User: The target is a bacterial DUF3127 domain-containing protein. Its site spans several strands and nearby loops, and the binder is a 66-residue helical minibinder.

Target: MDISGKIIQFLQVQSGQGKNGTWKKQEFILETGDNYPKKVCIAVWGDKIDMGSFKTGDLVDVSFDVESREYNGRWYTDVKAWKMAPKGGGGNSSAPVPGNNSNFNTMPGTFEASSGGDDDLPF

Starting binder: SPPPFKASDREIENAVNIFFHVERDVRERGDRQALRDMRDIIDWLRRGGADPGMVRDFERLYREVQ

Predicted structure:
Amino acid sequence: MDISGKIIQFLQVQSGQGKNGTWKKQEFILETGDNYPKKVCIAVWGDKIDMGSFKTGDLVDVSFDVESREYNGRWYTDVKAWKMAPKGGGGNSSAPVPGNNSNFNTMPGTFEASSGGDDDLPF
Amino acid sequence: SPPPFKASDREIENAVNIFFHVERDVRERGDRQALRDMRDIIDWLRRGGADPGMVRDFERLYREVQ
Repeated sequence: MDISGKIIQFLQVQSGQGKNGTWKKQEFILETGDNYPKKVCIAVWGDKIDMGSFKTGDLVDVSFDVESREYNGRWYTDVKAWKMAPKGGGGNSSAPVPGNNSNFNTMPGTFEASSGGDDDLPF
Repeated sequence: SPPPFKASDREIENAVNIFFHVERDVRERGDRQALRDMRDIIDWLRRGGADPGMVRDFERLYREVQ
């Protein structure tokens, strides 16, 4: 699922010691909508998203999952981000470039370079 | 007492997510069912082989709100 909005608040990082490292959770508040803004609390677990690269006021596109868990007759809902990016720079939006369909897994040794990690860059 | 078992990583993740919801319910509303659920989740995590350091952190949180 995808949602766009403005980061209006970062909540306190929760962390502790795990088996082979720390566990970590951070929540943030996204304001979405134009005429009647709604607020969504979104959780980020671990280090899959570099939260340090974002700040309050940033416009972002968030890919997320919604999952609820039942315990003893109560239901608890989490909104969990798994991908987050600047909303392409609005006046700087990343519009697709027409007429070039080789932007992914491109030819070695030419225009393209892969970034490390899961950052697959079209140009 | 029930025997130990091995919880999967997903089962542990689910219990941890629920734990933080019930901890918030205790802090914000003094919810007595949530307080008992905190204890039960900690016991489940311990028996299920969750990381001992994490269990200790959660036990500390439980003592702080009881």

Reply: The site mixes aromatic and charged side chains, met mostly by the binder's first helix. All structures and binding effects here are a model's predictions, plausible but unmeasured.

User: Binder Asn14 hydrogen-bonds to target Arg69, and Gln33 in helix 2 touches target Arg74. Is Asn14→Arg/Gln33→Glu likely to hurt the interaction?

Reply: Yes, it is predicted to hurt badly. Glu33 gains a salt bridge to Arg74, but Arg14 puts a positive charge beside Arg69 and the binder shifts. Repulsion may contribute.

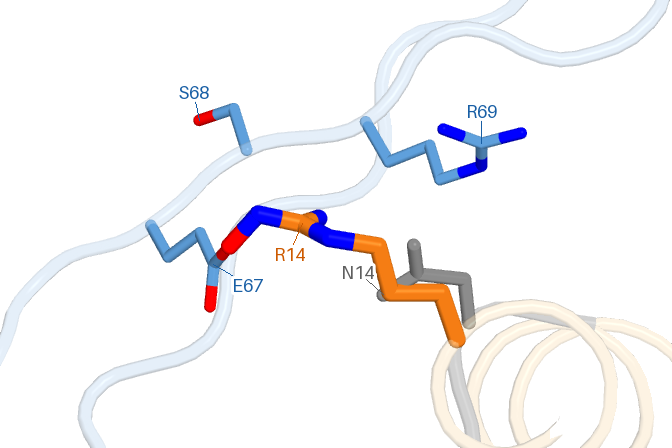
Asn14→Arg near target Glu67 and Arg69, with the old side chain gray, the new one orange and target residues blue. Only one of the repeated predictions is pictured each time, with dashes for its possible hydrogen bonds; some don't hold up in repeat predictions, and the text doesn't count them.

User: Binder Asn17 touches target Trp45 and Arg69 and hydrogen-bonds to Lys80. In what direction, if any, would Asn17→Ser/Gln33→Glu move binding?

Reply: Downward, in the prediction. Glu33 again pairs with target Arg74, while Ser17 trades the old contacts for a hydrogen bond to target Asp78. Serine may be too small here.

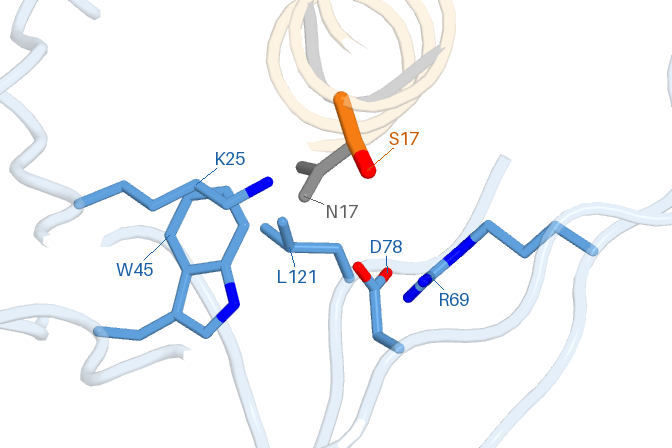
Asn17→Ser with target Trp45, Arg69 and Asp78.

User: Binder Glu13 forms a salt bridge with target Lys80, and Ala34 in helix 2 grazes target Arg74. What's Glu13→Gln/Ala34→Leu likely to do to binding?

Reply: It is expected to diminish it. Gln13 rests against target Leu121 and Leu34 against Arg74, which apparently fails to repay the lost salt bridge.

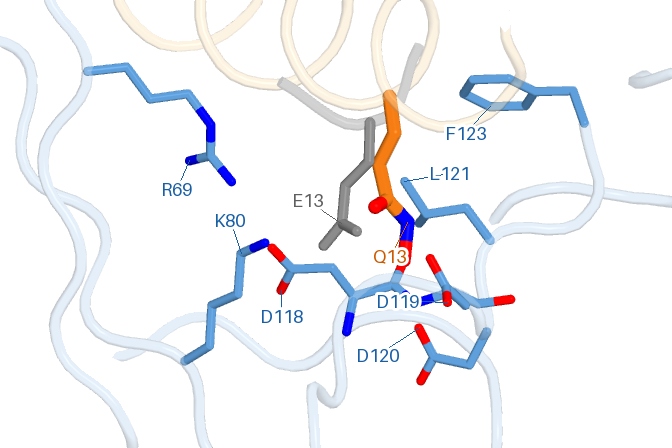
Glu13→Gln with target Lys80 and Leu121.

User: Binder Ile41 in helix 2 meets target Tyr71, and Phe58 in helix 3 brushes target Trp23. How would Ile41→Phe/Phe58→Val affect recognition?

Reply: Predicted recognition suffers greatly. The binder cannot be placed reliably, so there are no contacts to explain why.

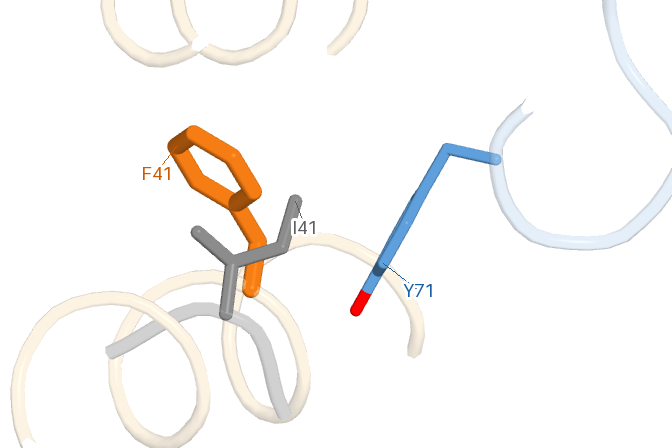
Ile41→Phe with target Tyr71.

User: Binder Val22 lies against target Tyr76, and Asp57 in helix 3 hydrogen-bonds to the backbone of target Gln17. Could Val22→Leu/Asp57→Ser boost binding?

Reply: Yes, predicted binding rises, and this design becomes the parent sequence. Ser57 keeps the backbone bond, while Leu22 only skims Tyr76. New salt bridges join binder Glu13 to target Arg69 and binder Asp25 to target Arg74, so the benefit may be indirect.

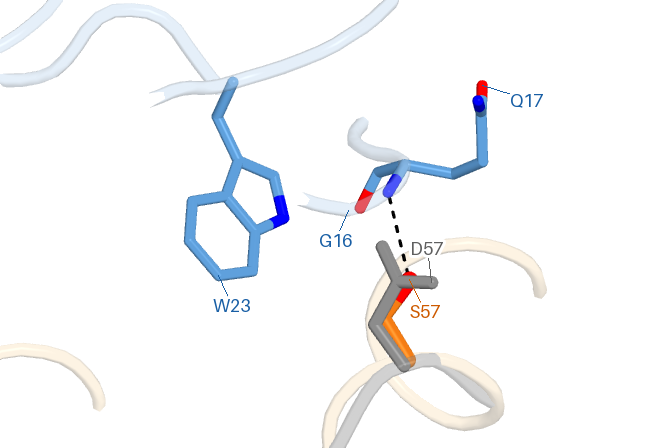
Asp57→Ser with target Gly16 and Gln17.

User: Binder loop residue Asp51 now touches target Gly18 and Lys19, and Met54 in helix 3 touches target Phe123. With Asp51→Gln/Met54→Val, would the complex be more or less stable?

Reply: Much less stable, as modelled. Gln51 bonds to the Lys19 backbone, and Val54 meets Gly18 instead of Phe123. Losing methionine's long nonpolar reach may be part of the cost.

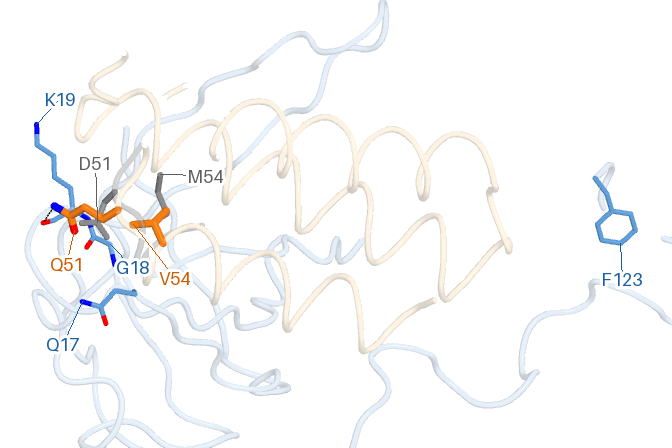
Asp51→Gln/Met54→Val with target Gly18, Lys19 and Phe123.

User: Binder Glu13 pairs with target Arg69 and touches Leu121, but sits near the target's negative Glu67. Is Glu13→Tyr likely to hurt the interaction?

Reply: No, it is predicted to help, and it joins the parent sequence. Tyr13 nestles against target Trp45, Leu121, Pro122 and Phe123. The ring probably suits this hydrophobic cluster while removing the repulsion from Glu67.

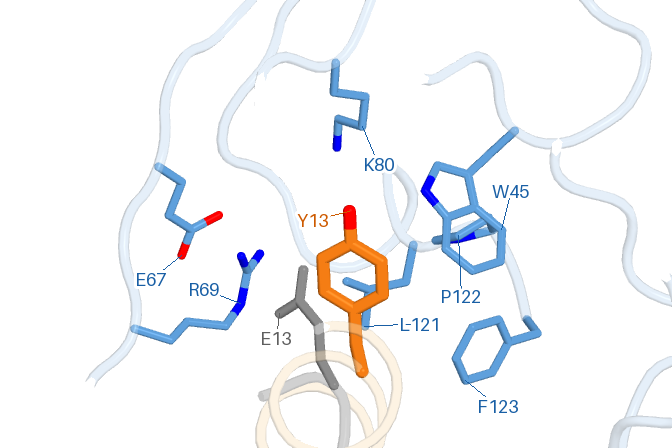
Glu13→Tyr with target Trp45, Leu121, Pro122 and Phe123.

User: Binder Phe20 sits among target Gln14, Trp23, Lys25 and Trp45. Which way, if any, would Phe20→Trp move binding?

Reply: Downward, by the computation. Trp20 keeps those neighbours and adds target Ser15 and Lys24, but binder Arg10 loses its salt bridge to target Glu67. The larger ring may unsettle the rest of helix 1.

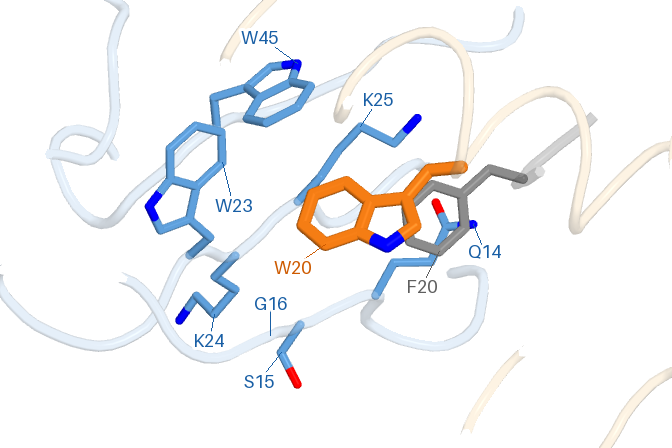
Phe20→Trp with target Gln14, Trp23, Lys25 and Trp45.

User: Binder Ser57 touches target Gly16 and bonds to the Gln17 backbone. What's Ser57→Ala likely to do?

Reply: Sharply diminish predicted binding. Ala57 makes no lasting contact, and binder Asp51 and Met54 each lose a contact with the adjoining target loop. The missing hydroxyl probably anchors this region.

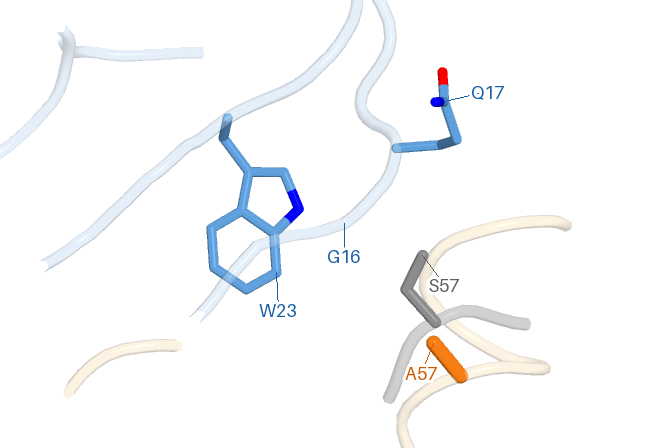
Ser57→Ala with target Gly16 and Gln17.

User: Binder His21 touches target Tyr76 and hydrogen-bonds to Asp78, while Asp40 in helix 2 hardly reaches target Tyr71. What would His21→Arg/Asp40→Glu mean for recognition?

Reply: Modelled recognition suffers heavily. Glu40 gains hydrogen bonds to target Tyr71 and Asn72, while Arg21 stays against Tyr76 and Asp78 without the bond. Arginine may fit less neatly, though either edit could be responsible.

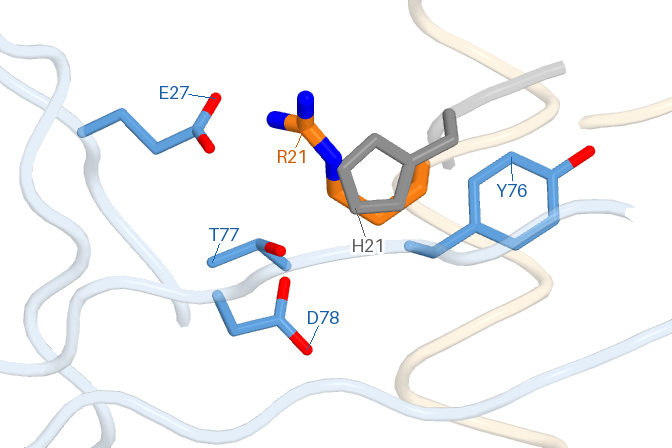
His21→Arg with target Tyr76 and Asp78.

User: Binder Asp9 forms a salt bridge with target Lys19, and binder Asp51 touches that lysine and Gly18. Could Asp9→Tyr/Asp51→Leu strengthen binding?

Reply: No, expected binding falls steeply. Tyr9 finds target Phe123, and Leu51 just brushes Gly18. Removing two acids from around a lysine is a plausible cause.

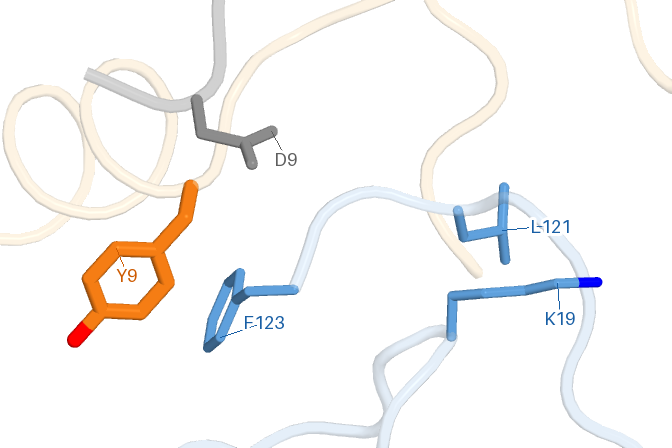
Asp9→Tyr with target Lys19 and Phe123.

User: Ser57→Asp would restore the binder's original residue where serine meets target Gly16 and Gln17. Would the complex be more or less stable?

Reply: About equally stable in the prediction, and the parent sequence keeps serine. Asp57 also bonds to the Gln17 backbone, which alanine cannot do through its side chain, so that bond seems to be what matters.

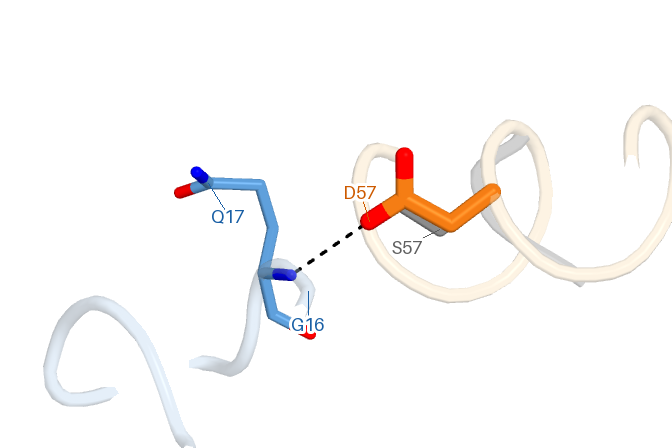
Ser57→Asp with target Gly16 and Gln17.

User: Binder Arg10 forms salt bridges with target Glu67 and Asp120, and binder Arg24 with target Glu27. Is Arg10→Asn/Arg24→Val likely to hurt the interaction?

Reply: Yes, the predicted harm is large. Neither replacement holds a target contact, and binder Tyr13 slips off target Trp45 and Pro122. The arginines may secure both ends of helix 1, though their shares cannot be separated.

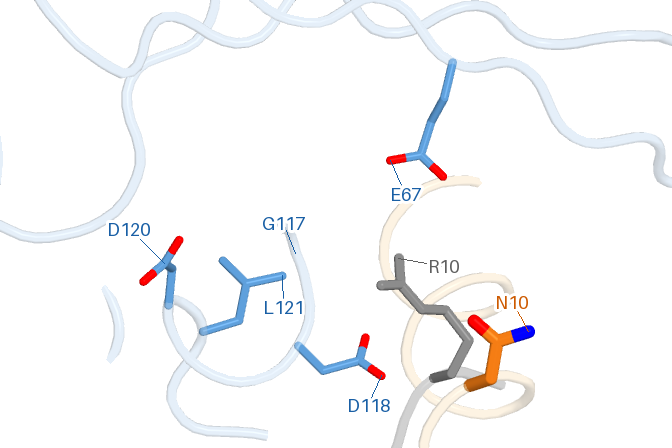
Arg10→Asn with target Glu67 and Asp120.

User: Binder Asn17 now touches target Arg69 and Asp78, and binder Ile18 touches target Arg69, Tyr71 and Tyr76. Where would Asn17→Trp/Ile18→Phe move binding?

Reply: Far downward, as computed. Trp17 adds target Trp45, Tyr76 and Thr77, and Phe18 adds target Glu70, but the binder shifts and its Arg10 loses target Glu67. Together the rings are probably too bulky.

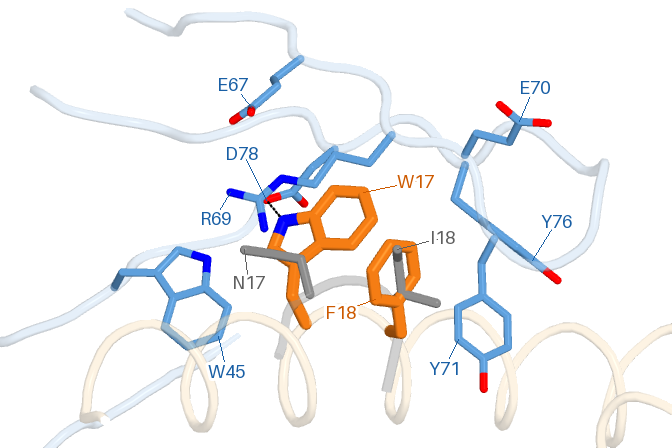
Asn17→Trp/Ile18→Phe with target Trp45, Arg69, Tyr71 and Tyr76.

User: Binder Asn17 still meets target Arg69 and Asp78, while Asp37 in helix 2 touches target Tyr71 and hydrogen-bonds to Asn72. Could Asn17→Val/Asp37→Glu boost binding?

Reply: Yes, a boost is predicted, and both edits enter the parent sequence. Each keeps its partners, while target Asp78 now bonds to binder Tyr13 instead of His21, and binder Leu22 settles against target Tyr76. Valine's compact nonpolar shape, glutamate's longer reach or both may improve the fit.

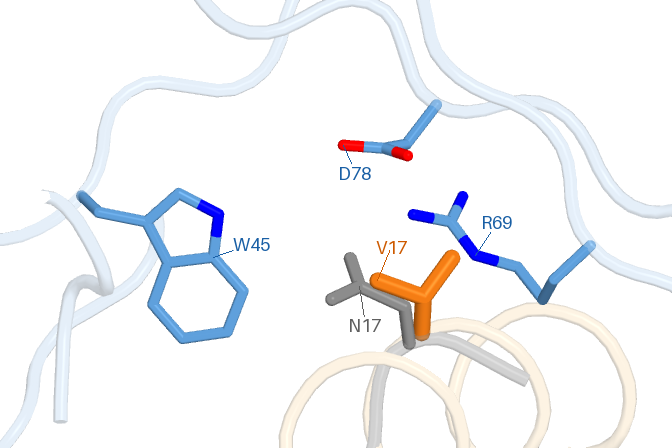
Asn17→Val with target Arg69 and Asp78.

User: Binder Asp25 pairs with target Arg74, and binder Ser57 meets target Gly16 and Gln17. How would Asp25→Thr/Ser57→Asp affect recognition?

Reply: Recognition is predicted to suffer. Asp57 retains the backbone bond, but Thr25 has no stable partner. Since Ser57→Asp alone is about neutral in the previous parent sequence, the lost salt bridge is the likelier cause.

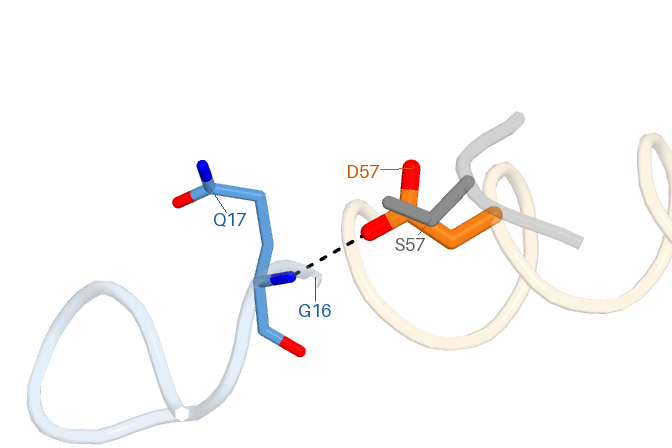
Ser57→Asp with target Gly16 and Gln17.

User: Binder Arg10 pairs with target Glu67 but lies near the positive Arg69, and binder Ser57 holds the target's Gln17 backbone. What's Arg10→Phe/Ser57→Leu likely to do?

Reply: Greatly diminish modelled binding. Phe10 only grazes target Asp118 and Leu121, and Leu57 leans on target Trp23. These contacts seem poor substitutes for two polar anchors.

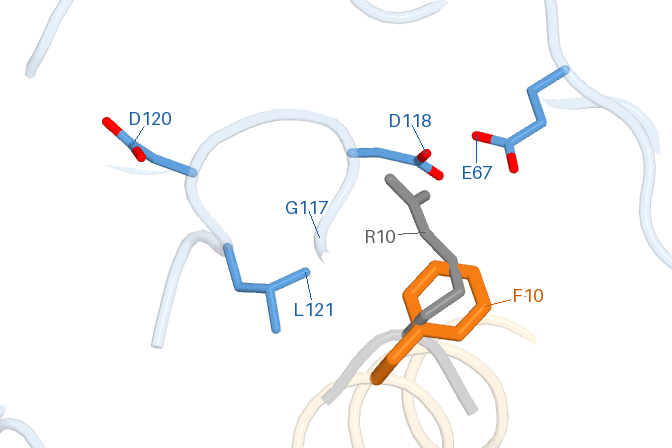
Arg10→Phe with target Glu67, Asp118 and Leu121.

User: Binder Met54 rests against target Gly18 and Phe123. What effect would Met54→Glu have on recognition?

Reply: Computed recognition suffers severely. Glu54 touches the same residues, so the contacts alone don't explain it. Placing a charge in a nonpolar spot may be costly.

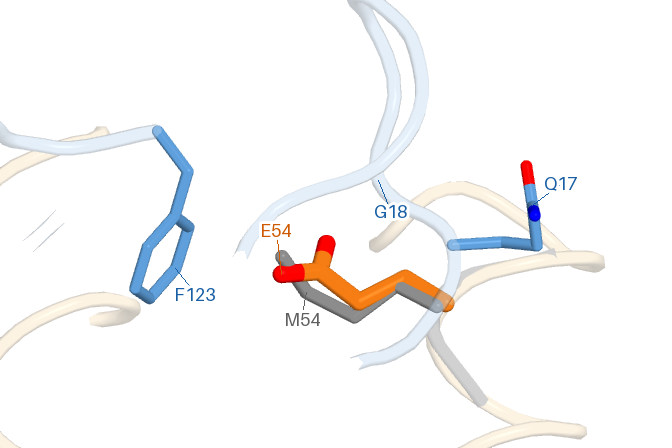
Met54→Glu with target Gly18 and Phe123.

User: Binder Val17 touches target Arg69 and Asp78, and binder Glu37 engages target Tyr71 and Asn72. With Val17→Ser/Glu37→Asp, would the complex be more or less stable?

Reply: Far less stable, by prediction. Ser17 hydrogen-bonds to Arg69 and Asp78, but Asp37 lacks the Asn72 bond and binder Tyr13 loses its bond to Asp78. Serine may again fill the space poorly, though neither design tests it alone.

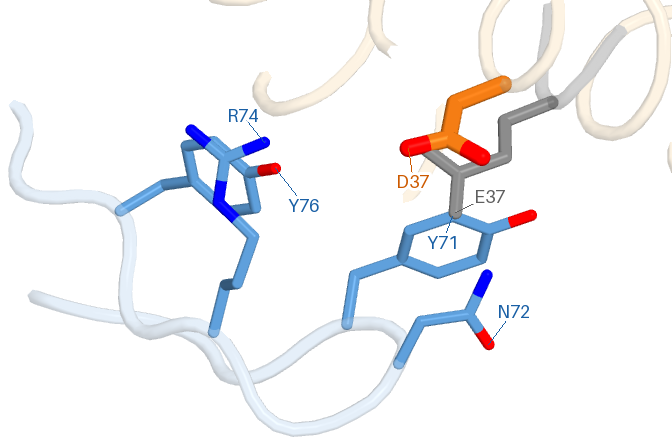
Glu37→Asp with target Tyr71 and Asn72.

User: Which design is best overall?

Reply: The one carrying Glu13→Tyr/Asn17→Val/Val22→Leu/Asp37→Glu/Asp57→Ser. It is predicted to bind far better than the starting binder, with a confidently modelled interface.

Final binder: SPPPFKASDREIYNAVVIFFHLERDVRERGDRQALREMRDIIDWLRRGGADPGMVRSFERLYREVQ

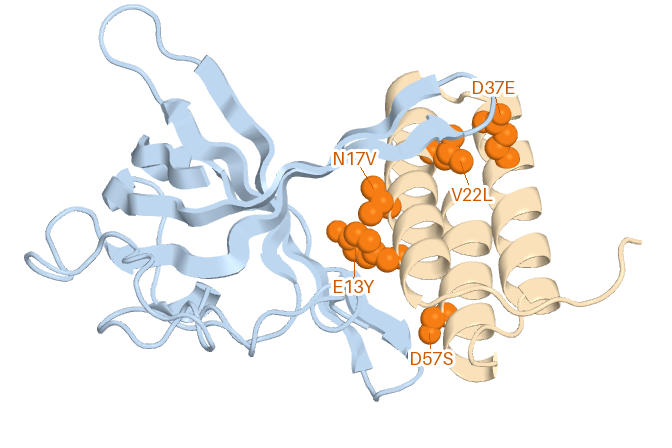
The final complex, with the target pale blue, the binder pale orange and side chains that differ from the start as orange spheres.

User: What does this target want from a binder?

Reply: The predictions favor a largely hydrophobic face on helix 1. The clearest gain is an aromatic ring at binder position 13, against target Trp45 and Leu121 through Phe123. Beside it, the binder does best with compact Val17 and Ile18 at target Arg69, Phe20 at target Trp23, and His21 at target Tyr76.

Around that face they favor complementary charges, with binder Asp9, Arg10, Arg24 and Asp25 meeting target Lys19, Glu67, Glu27 and Arg74, respectively. On the binder's other helices they favor Glu37 (alongside Val17), nonpolar Met54, and serine or aspartate at 57 to bond with the target backbone.

They disfavor extra bulk at binder position 20 or at 17 and 18 together, an acid at 54, and nonpolar residues at 57. Serine at 17 and arginine at 14 or 21 also look risky, though only from paired edits. Added contacts often fail to improve predicted binding when existing anchors are lost.